# A nanobody at the strand edge of a YcgL domain

An exposed β-strand poses a mixed chemical problem: its backbone offers hydrogen bonds, while its side chains may be oily or charged. The site examined here, on the YcgL domain-containing protein DIW64_02940 from Cellvibrionaceae, combined a largely hydrophobic strand with nearby lysines.

Target sequence: MKIICEIYRSPKEEGMYLYVKKEEGLSKVPQELLNMFGRPQQAMVLLLTPGKKLAHASVEKVAESLEEKGFYLQLPPRNERDPEAERLRALNSKLSGN

Starting nanobody (VHH) sequence: QVQLQESGGGLVQTGGSLRLSCKASGRTSGIKLEAWSRQAPGKQREFVASILPEDGRAYYSGSVKGRFTVSRDNAKETVYLQMNDLKPEDSAVYYCAAADDPLYLNQLSRFEYWGRGTQVTVSS

The predicted pose of the binder on its target:
């Protein structure tokens, strides 16, 4: 598995990143999630390869989510003082089915 | 060690085309990612395009997408940058770069080997 992955940064929340396949872009990201995430700002482009390590994510979990849903949302640590981030965390959990 | 040599720079009018070449030599079998960057006077070096030698997939910065094409001749170990519809803002020193790790396609800090650069000047 060698997936070219685009990563977007949220303008609303530090530490929040949205991963998508390059060929699909944002097309499979639910609009409700995009509304909460904010206008995506491209941060980096990765080649996901088995066995590689990402600083704050599992390559395997990211790749699985990209294949199943077409996106992966990386969230910062839980912060009860940031209700917008926690609402997005709840939405993301509901969309993942886990 | 890996040595990179750029060529093909020069003076061209707005709307014109140039093709840059980057010849790699030395211990090149470990190269898994190659890229072009550029630096204009008074600006930071910026990513232009990258290519995976293994399968030829490429990625472009937004400022050059649709106008520039990166390609590689694996037998010659040479990367090309075809630059079309050139604009004055494309004027810069263009640098070839290479990396052993292809994880980050557009992060210049991850490239280990760099050429000396070739000047591209686009006149109005």
């Amino acid at each position: 598995m060698k997936i070219i992955c685009e990563i977007y940064r949220s303008p609303k929340e530090e530490g929040m990143y949205l991963y998508v396949k390059k060929e699909e872009g944002l097309s499979k990201v639910p609009q409700e999630l995009l509304n909460m995430f904010g206008r995506p700002q491209q941060a980096m482009v990765l080649l996901l390869t088995p066995g590689k390590k990402l600083a704050h994510a599992s390559v395997e979990k990211v790749a699985e989510s990209l294949e199943e849903k077409g996106f992966y949302l990386q969230l910062p640590p839980r912060n009860e003082r940031d209700p917008e981030a926690e609402r997005l965390r709840a939405l993301n959990s509901k969309l993942s089915g886990n | 060690q890996v040595q990179l040599q750029e060529s093909g720079g020069g003076l061209v009018q707005t709307g014109g085309s140039l093709r840059l070449s980057c010849k790699a030599s030395g211990r090149t079998s470990g190269i898994k990612l190659e890229a072009w960057s550029r630096q204009a006077p008074g600006k930071q070096r910026e990513f232009v395009a990258s290519i995976l030698p293994e399968d030829g997939r490429a990625y472009y910065s937004g400022s050059v997408k649709g106008r520039f094409t990166v390609s590689r001749d694996n037998a010659k170990e040479t990367v090309y940058l075809q630059m079309n519809d050139l604009k004055p803002e494309d004027s810069a020193v263009y640098y070839c770069a290479a990396a052993d790790d292809p994880l980050y396609l557009n992060q210049l800090s991850r490239f280990e080997y760099w050429g000396r650069g070739t000047q591209v000047t686009v006149s109005s």

The nanobody's CDR3 loop paired with the target's backbone at Val45 and Leu47, while CDR2 reached the target's Lys2, Ile4 and Lys22. Numbering runs sequentially along each chain, not by an antibody scheme. Each trial altered the best binder so far, called the incumbent, and was compared with it. All structures and changes in binding came from computation, not experiment.

## Trial 1: Leu52→Phe

The binder's Leu52, in CDR2, rested against the target's Leu47. With phenylalanine there, predicted affinity decreased sharply, and no binding arrangement could be modelled reliably. The rigid ring may have been too bulky for a space that suited leucine, and the starting design remained the incumbent.

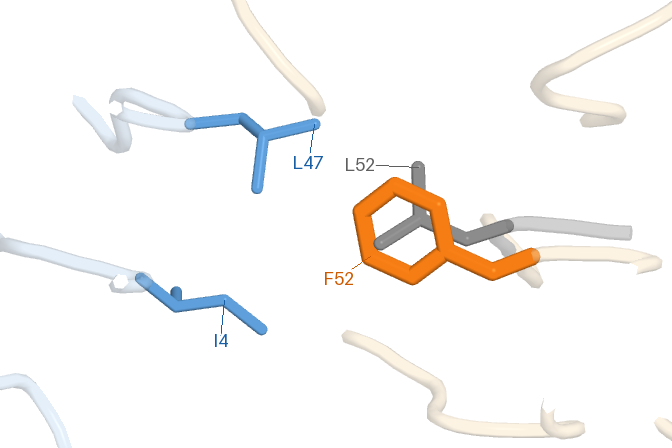
Leu52→Phe near target Ile4 and Leu47, with the old side chain in gray, the new in orange and target residues in blue. Throughout, dashed lines are the polar contacts of just the one model drawn; the description keeps to bonds found in a majority of the models.

## Trial 2: Tyr59→Met

Tyr59 of CDR2 lay against the target's Lys22 and Val45 and hydrogen-bonded to its Gln42. Computed binding stayed about level, and tyrosine was retained. Methionine preserved the packing and added target Ile4, but the hydrogen bond disappeared, as did the contact between binder Leu103 and target Leu46. Gains and losses probably offset each other.

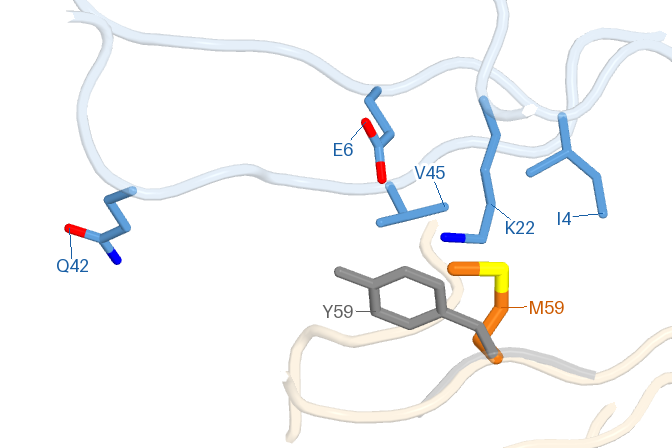
Tyr59→Met with target Ile4, Glu6, Lys22, Gln42 and Val45.

## Trial 3: Asn106→Val

In CDR3, Asn106 touched the target's Val45 and hydrogen-bonded to its backbone. Predicted affinity decreased, so asparagine stayed. The variant had no dependable pose, but valine's side chain cannot form hydrogen bonds, which plausibly accounted for the loss.

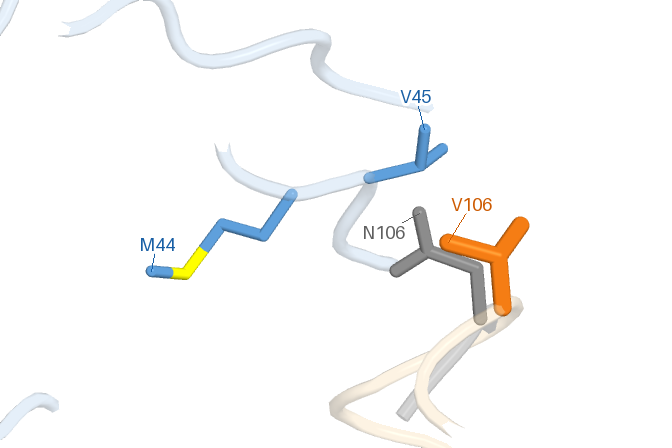
Asn106→Val beside target Met44 and Val45.

## Trial 4: Leu105→Glu

Leu105 of CDR3 nestled among the target's Ile4, Val45, Leu46 and Leu47, pairing backbone to backbone with Val45. Computed binding went down steeply, and the substitution was discarded. No convincing complex emerged, probably because a carboxylate pays heavily for leaving water to enter such oily surroundings.

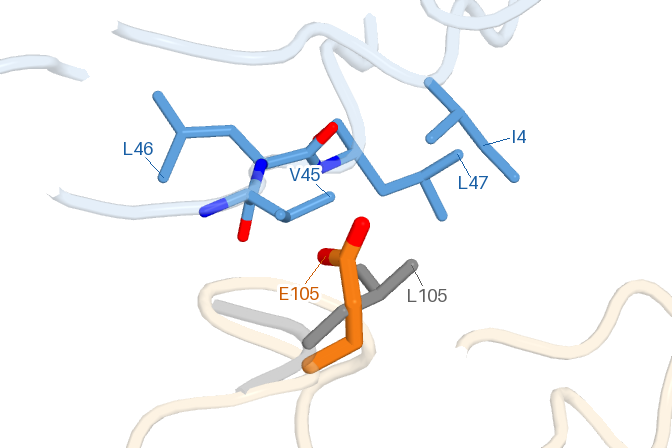
Leu105→Glu overlaid on the incumbent's pose, with target Ile4, Val45, Leu46 and Leu47.

## Trial 5: Leu105→Trp

The same leucine, seated between the target's Ile4 and its Val45–Leu47 stretch, was next replaced by tryptophan. A large decrease in predicted affinity followed, again without a reliable pose, and leucine was kept. Together with the glutamate result, this suggested that the position needed modest size as well as hydrophobicity.

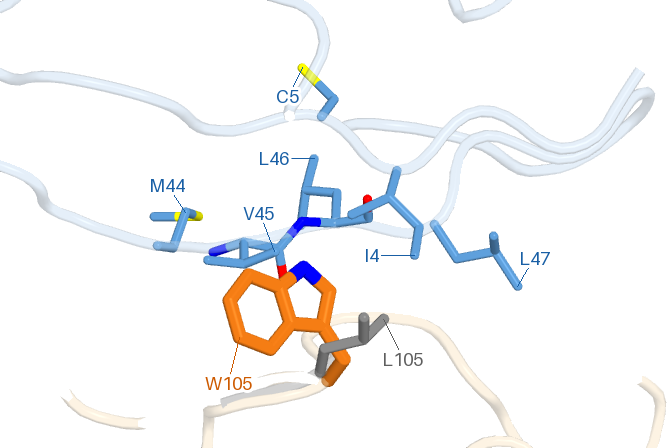
Leu105→Trp overlaid on the incumbent's pose, with target Ile4, Cys5 and Met44 through Leu47.

## Trial 6: Leu103→Phe

Leu103 of CDR3 touched the target's Leu46 and shared a backbone hydrogen bond with its Leu47. Predicted affinity increased, and the variant became the incumbent. Phenylalanine kept that bond and spread across target Leu46, Leu47, Leu48, Lys52 and Leu54. The ring apparently covered nonpolar surface that leucine had left exposed.

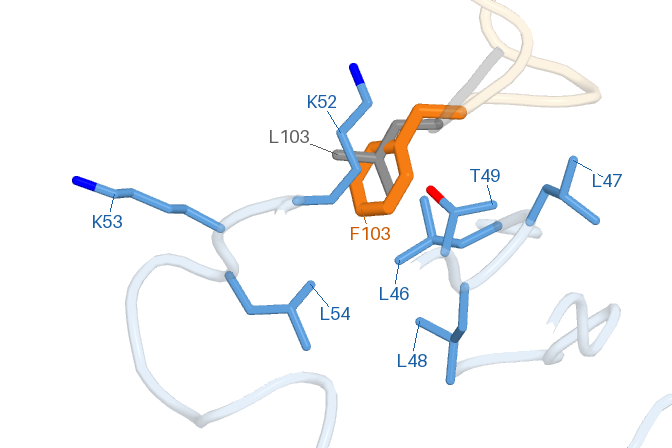
Leu103→Phe with target Leu46 through Thr49, Lys52, Lys53 and Leu54.

## Trial 7: Asn106→Asp

Binder Asn106, which met the side chain and backbone of target Val45, was exchanged for its acidic counterpart. Computed binding went up, and Asp106 joined Phe103 in the incumbent. Aspartate maintained both interactions and also contacted target Met44. Similar in shape to asparagine, it may have been a stronger acceptor for the backbone NH.

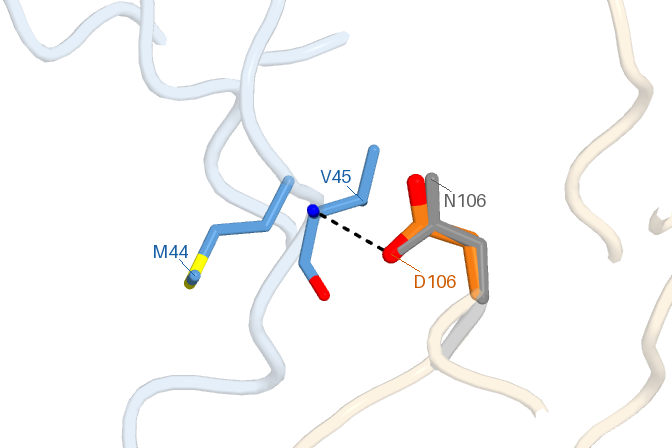
Asn106→Asp beside target Met44 and Val45.

## Trial 8: Ala58→Tyr

Ala58 of CDR2 only grazed the target's Lys22. Tyrosine brought a steep decrease in predicted affinity and was not adopted. The complex could not be modelled with confidence, and so faint an original contact did not explain the loss. The large ring might have disturbed the binder's own loop.

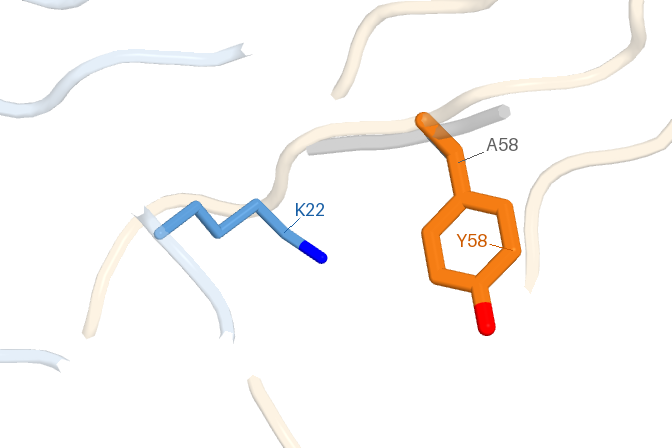
Ala58→Tyr overlaid on the incumbent's pose, near target Lys22.

## Trial 9: Tyr59→Glu

Binder Tyr59 still packed against target Lys22 and Val45 and hydrogen-bonded to target Gln42. With glutamate, computed binding went far down, leaving the incumbent in place. The nanobody adopted a different pose, in which Glu59 merely brushed target Lys53. Since methionine had been tolerated, the position probably needed nonpolar bulk more than a charge to match the neighboring lysine.

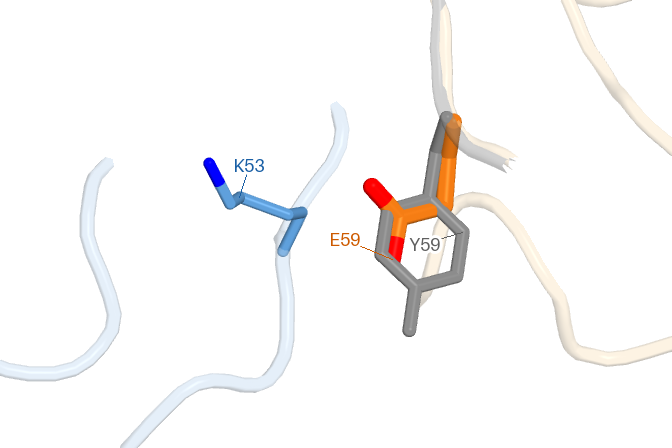
Tyr59→Glu near target Lys53, with the earlier binder overlaid on the variant's pose.

## Trial 10: Pro102→Asp

Pro102 of CDR3 leaned on the target's Leu47. Predicted affinity increased, and the substitution was carried forward. Aspartate kept that contact and formed a salt bridge with target Lys52, already the partner of binder Asp101.

Elsewhere, the binder's Asp55 and Arg57 gained salt bridges to target Lys2 and Glu23, respectively, and its Tyr59 hydrogen-bonded to target Glu6, although its Phe103 lost touch with target Leu48. Better charge matching, perhaps with a small repositioning of the binder, was the likely benefit.

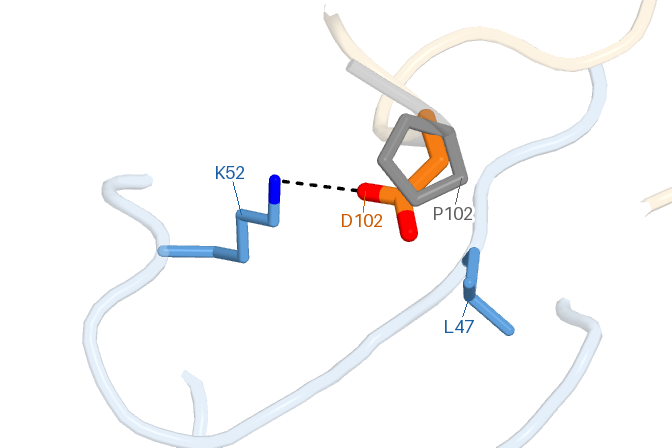
Pro102→Asp with target Leu47 and Lys52.

## Trial 11: Arg57→Val/Asp101→Tyr/Gln107→Phe

In CDR2, Arg57 hydrogen-bonded to the backbone of target Lys2, touched target Ile4 and paired with target Glu23. In CDR3, Asp101 formed a salt bridge with target Lys52, while Gln107 contacted target Met44 and hydrogen-bonded to the backbone of target Ala43.

Predicted affinity decreased greatly, and the whole set was dropped. No trustworthy pose was found. Removing so many polar interactions was a plausible cause, but no single substitution could be blamed.

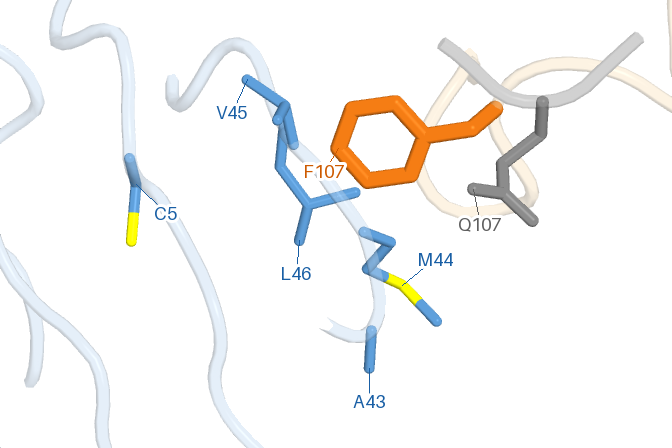
Gln107→Phe overlaid on the incumbent's pose, with target Cys5 and Ala43 through Leu46.

## Trial 12: Asp106→Leu

Binder Asp106 contacted target Met44 and Val45 and hydrogen-bonded to the latter's backbone. Computed binding went down markedly, so aspartate stayed. Leucine retained only the Val45 packing. The binder's Gln107 also lost its hold on target Ala43 and Met44, and its Arg57 parted from target Glu23. As with valine, a nonpolar side chain apparently could not replace the hydrogen bond.

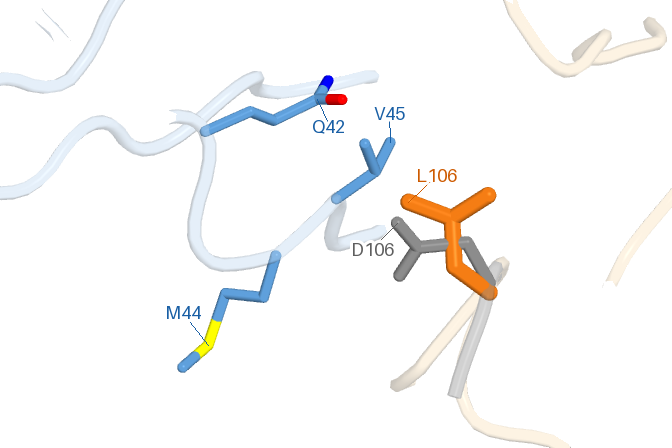
Asp106→Leu with target Gln42, Met44 and Val45.

## Trial 13: Asp102→Phe

Binder Asp102 touched target Leu47 and formed a salt bridge with target Lys52. The substitution caused a large decrease in predicted affinity and was set aside. Phenylalanine packed against target Leu47 and Thr49, but the salt bridge vanished, along with the CDR2 interactions gained in trial 10. Charge seemed more valuable here than added hydrophobic surface.

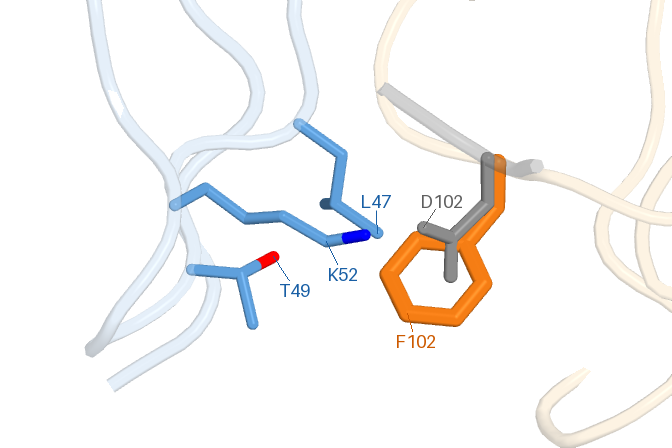
Asp102→Phe with target Leu47, Thr49 and Lys52.

## Trial 14: Glu54→Asp

Glu54 of CDR2 formed a salt bridge with the target's Lys2. Computed binding was essentially unchanged, and glutamate was retained. The shorter acid still reached the lysine, suggesting that length mattered little. Binder Arg57 meanwhile lost target Glu23 and settled against target Lys2, bringing like charges close together.

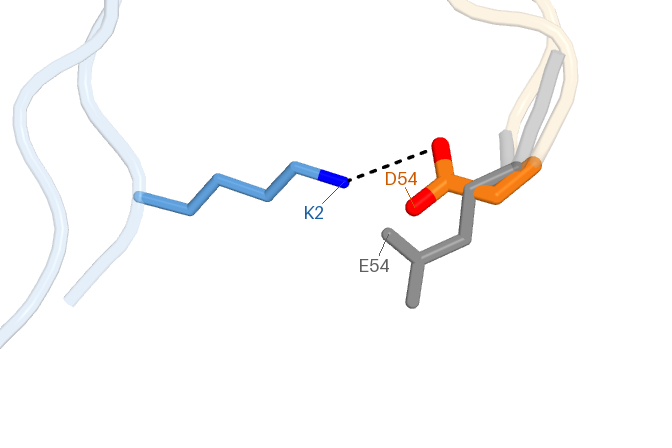
Glu54→Asp beside target Lys2.

## Trial 15: Arg57→Thr/Ser109→Asn/Arg110→Lys

Binder Arg57 engaged the target's Lys2 backbone, Ile4 and Glu23, whereas Ser109 and Arg110 of CDR3 made no lasting contact with the target. Predicted affinity increased, and all three substitutions entered the incumbent.

Thr57 hydrogen-bonded to target Lys2, while binder Asn109 and Lys110 still had no steady partner. The binder's Tyr59 gained contact with target Ile4, and its Glu54 lost the salt bridge to target Lys2. Removing a positive charge near that lysine may have helped, but the effects of the individual substitutions were not separated.

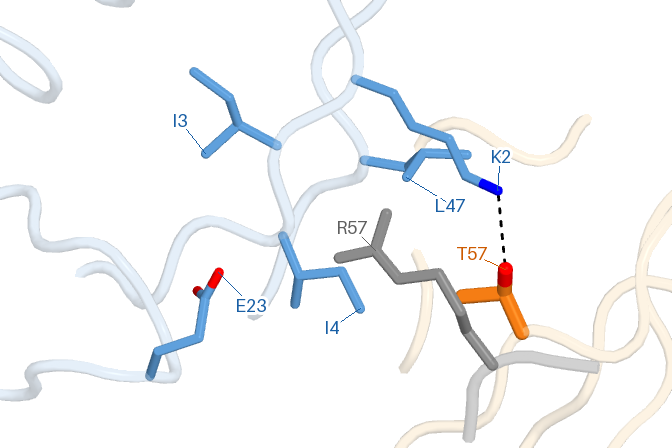
Arg57→Thr with target Lys2, Ile3, Ile4, Glu23 and Leu47.

## Trial 16: Asp106→Ser

Binder Asp106 still lay against target Met44 and Val45, hydrogen-bonded to the Val45 backbone. With serine, computed binding went down, and the incumbent stood. Serine scarcely reached target Val45, while the binder's Phe103 lost its packing against target Leu47 and its Gln107 lost the bond to target Ala43. Polarity alone seemed insufficient without the reach of aspartate or asparagine.

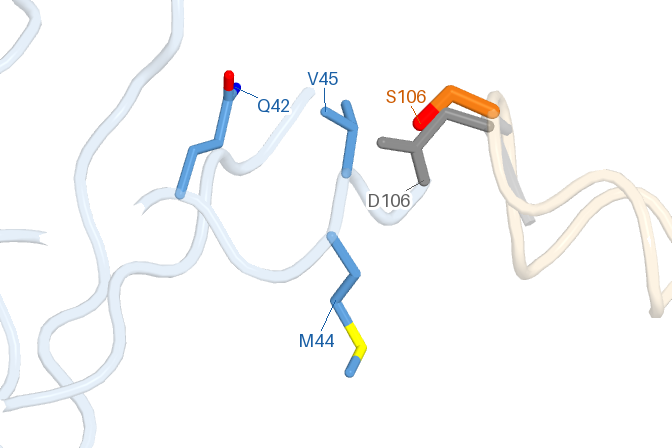
Asp106→Ser with target Gln42, Met44 and Val45.

## What the target wants from a binder

The best design was the incumbent from trial 15, carrying Arg57→Thr/Pro102→Asp/Leu103→Phe/Asn106→Asp/Ser109→Asn/Arg110→Lys. Its predicted affinity was far higher than that of the starting nanobody, and its interface was modelled with confidence.

Final sequence: QVQLQESGGGLVQTGGSLRLSCKASGRTSGIKLEAWSRQAPGKQREFVASILPEDGTAYYSGSVKGRFTVSRDNAKETVYLQMNDLKPEDSAVYYCAAADDDFYLDQLNKFEYWGRGTQVTVSS

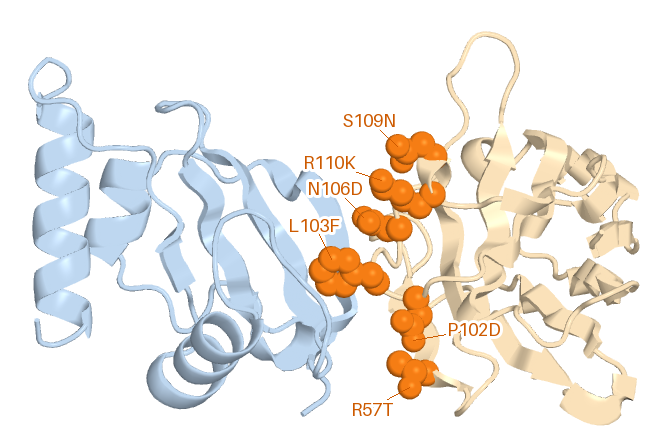
The final complex, with the target in pale blue, the binder in pale orange and side chains that differ from the start as orange spheres.

The predictions favored a CDR3 paired with the target's backbone through binder positions 103 and 105. Position 105 suited a leucine, tucked among target Ile4 and Val45 through Leu47, while 103 suited a phenylalanine reaching toward target Leu54. Binder Tyr104, never varied, covered target Met44 and Leu46.

Around this core, the preferred binder had acids at 101 and 102 facing target Lys52, aspartate at 106 bonded to the target's Val45 backbone, and glutamine at 107 bonded to its Ala43 backbone, although 101 and 107 were never tested alone. In CDR2, tyrosine or methionine served at 59, and Asp55 and Thr57 met target Lys2 in the final model.

The predictions disfavored large rings at binder positions 52, 58, 102 and 105, glutamate at 59 or 105, and nonpolar or very short side chains at 106. Extra bulk was favored only at 103, where there appeared to be free nonpolar surface to cover.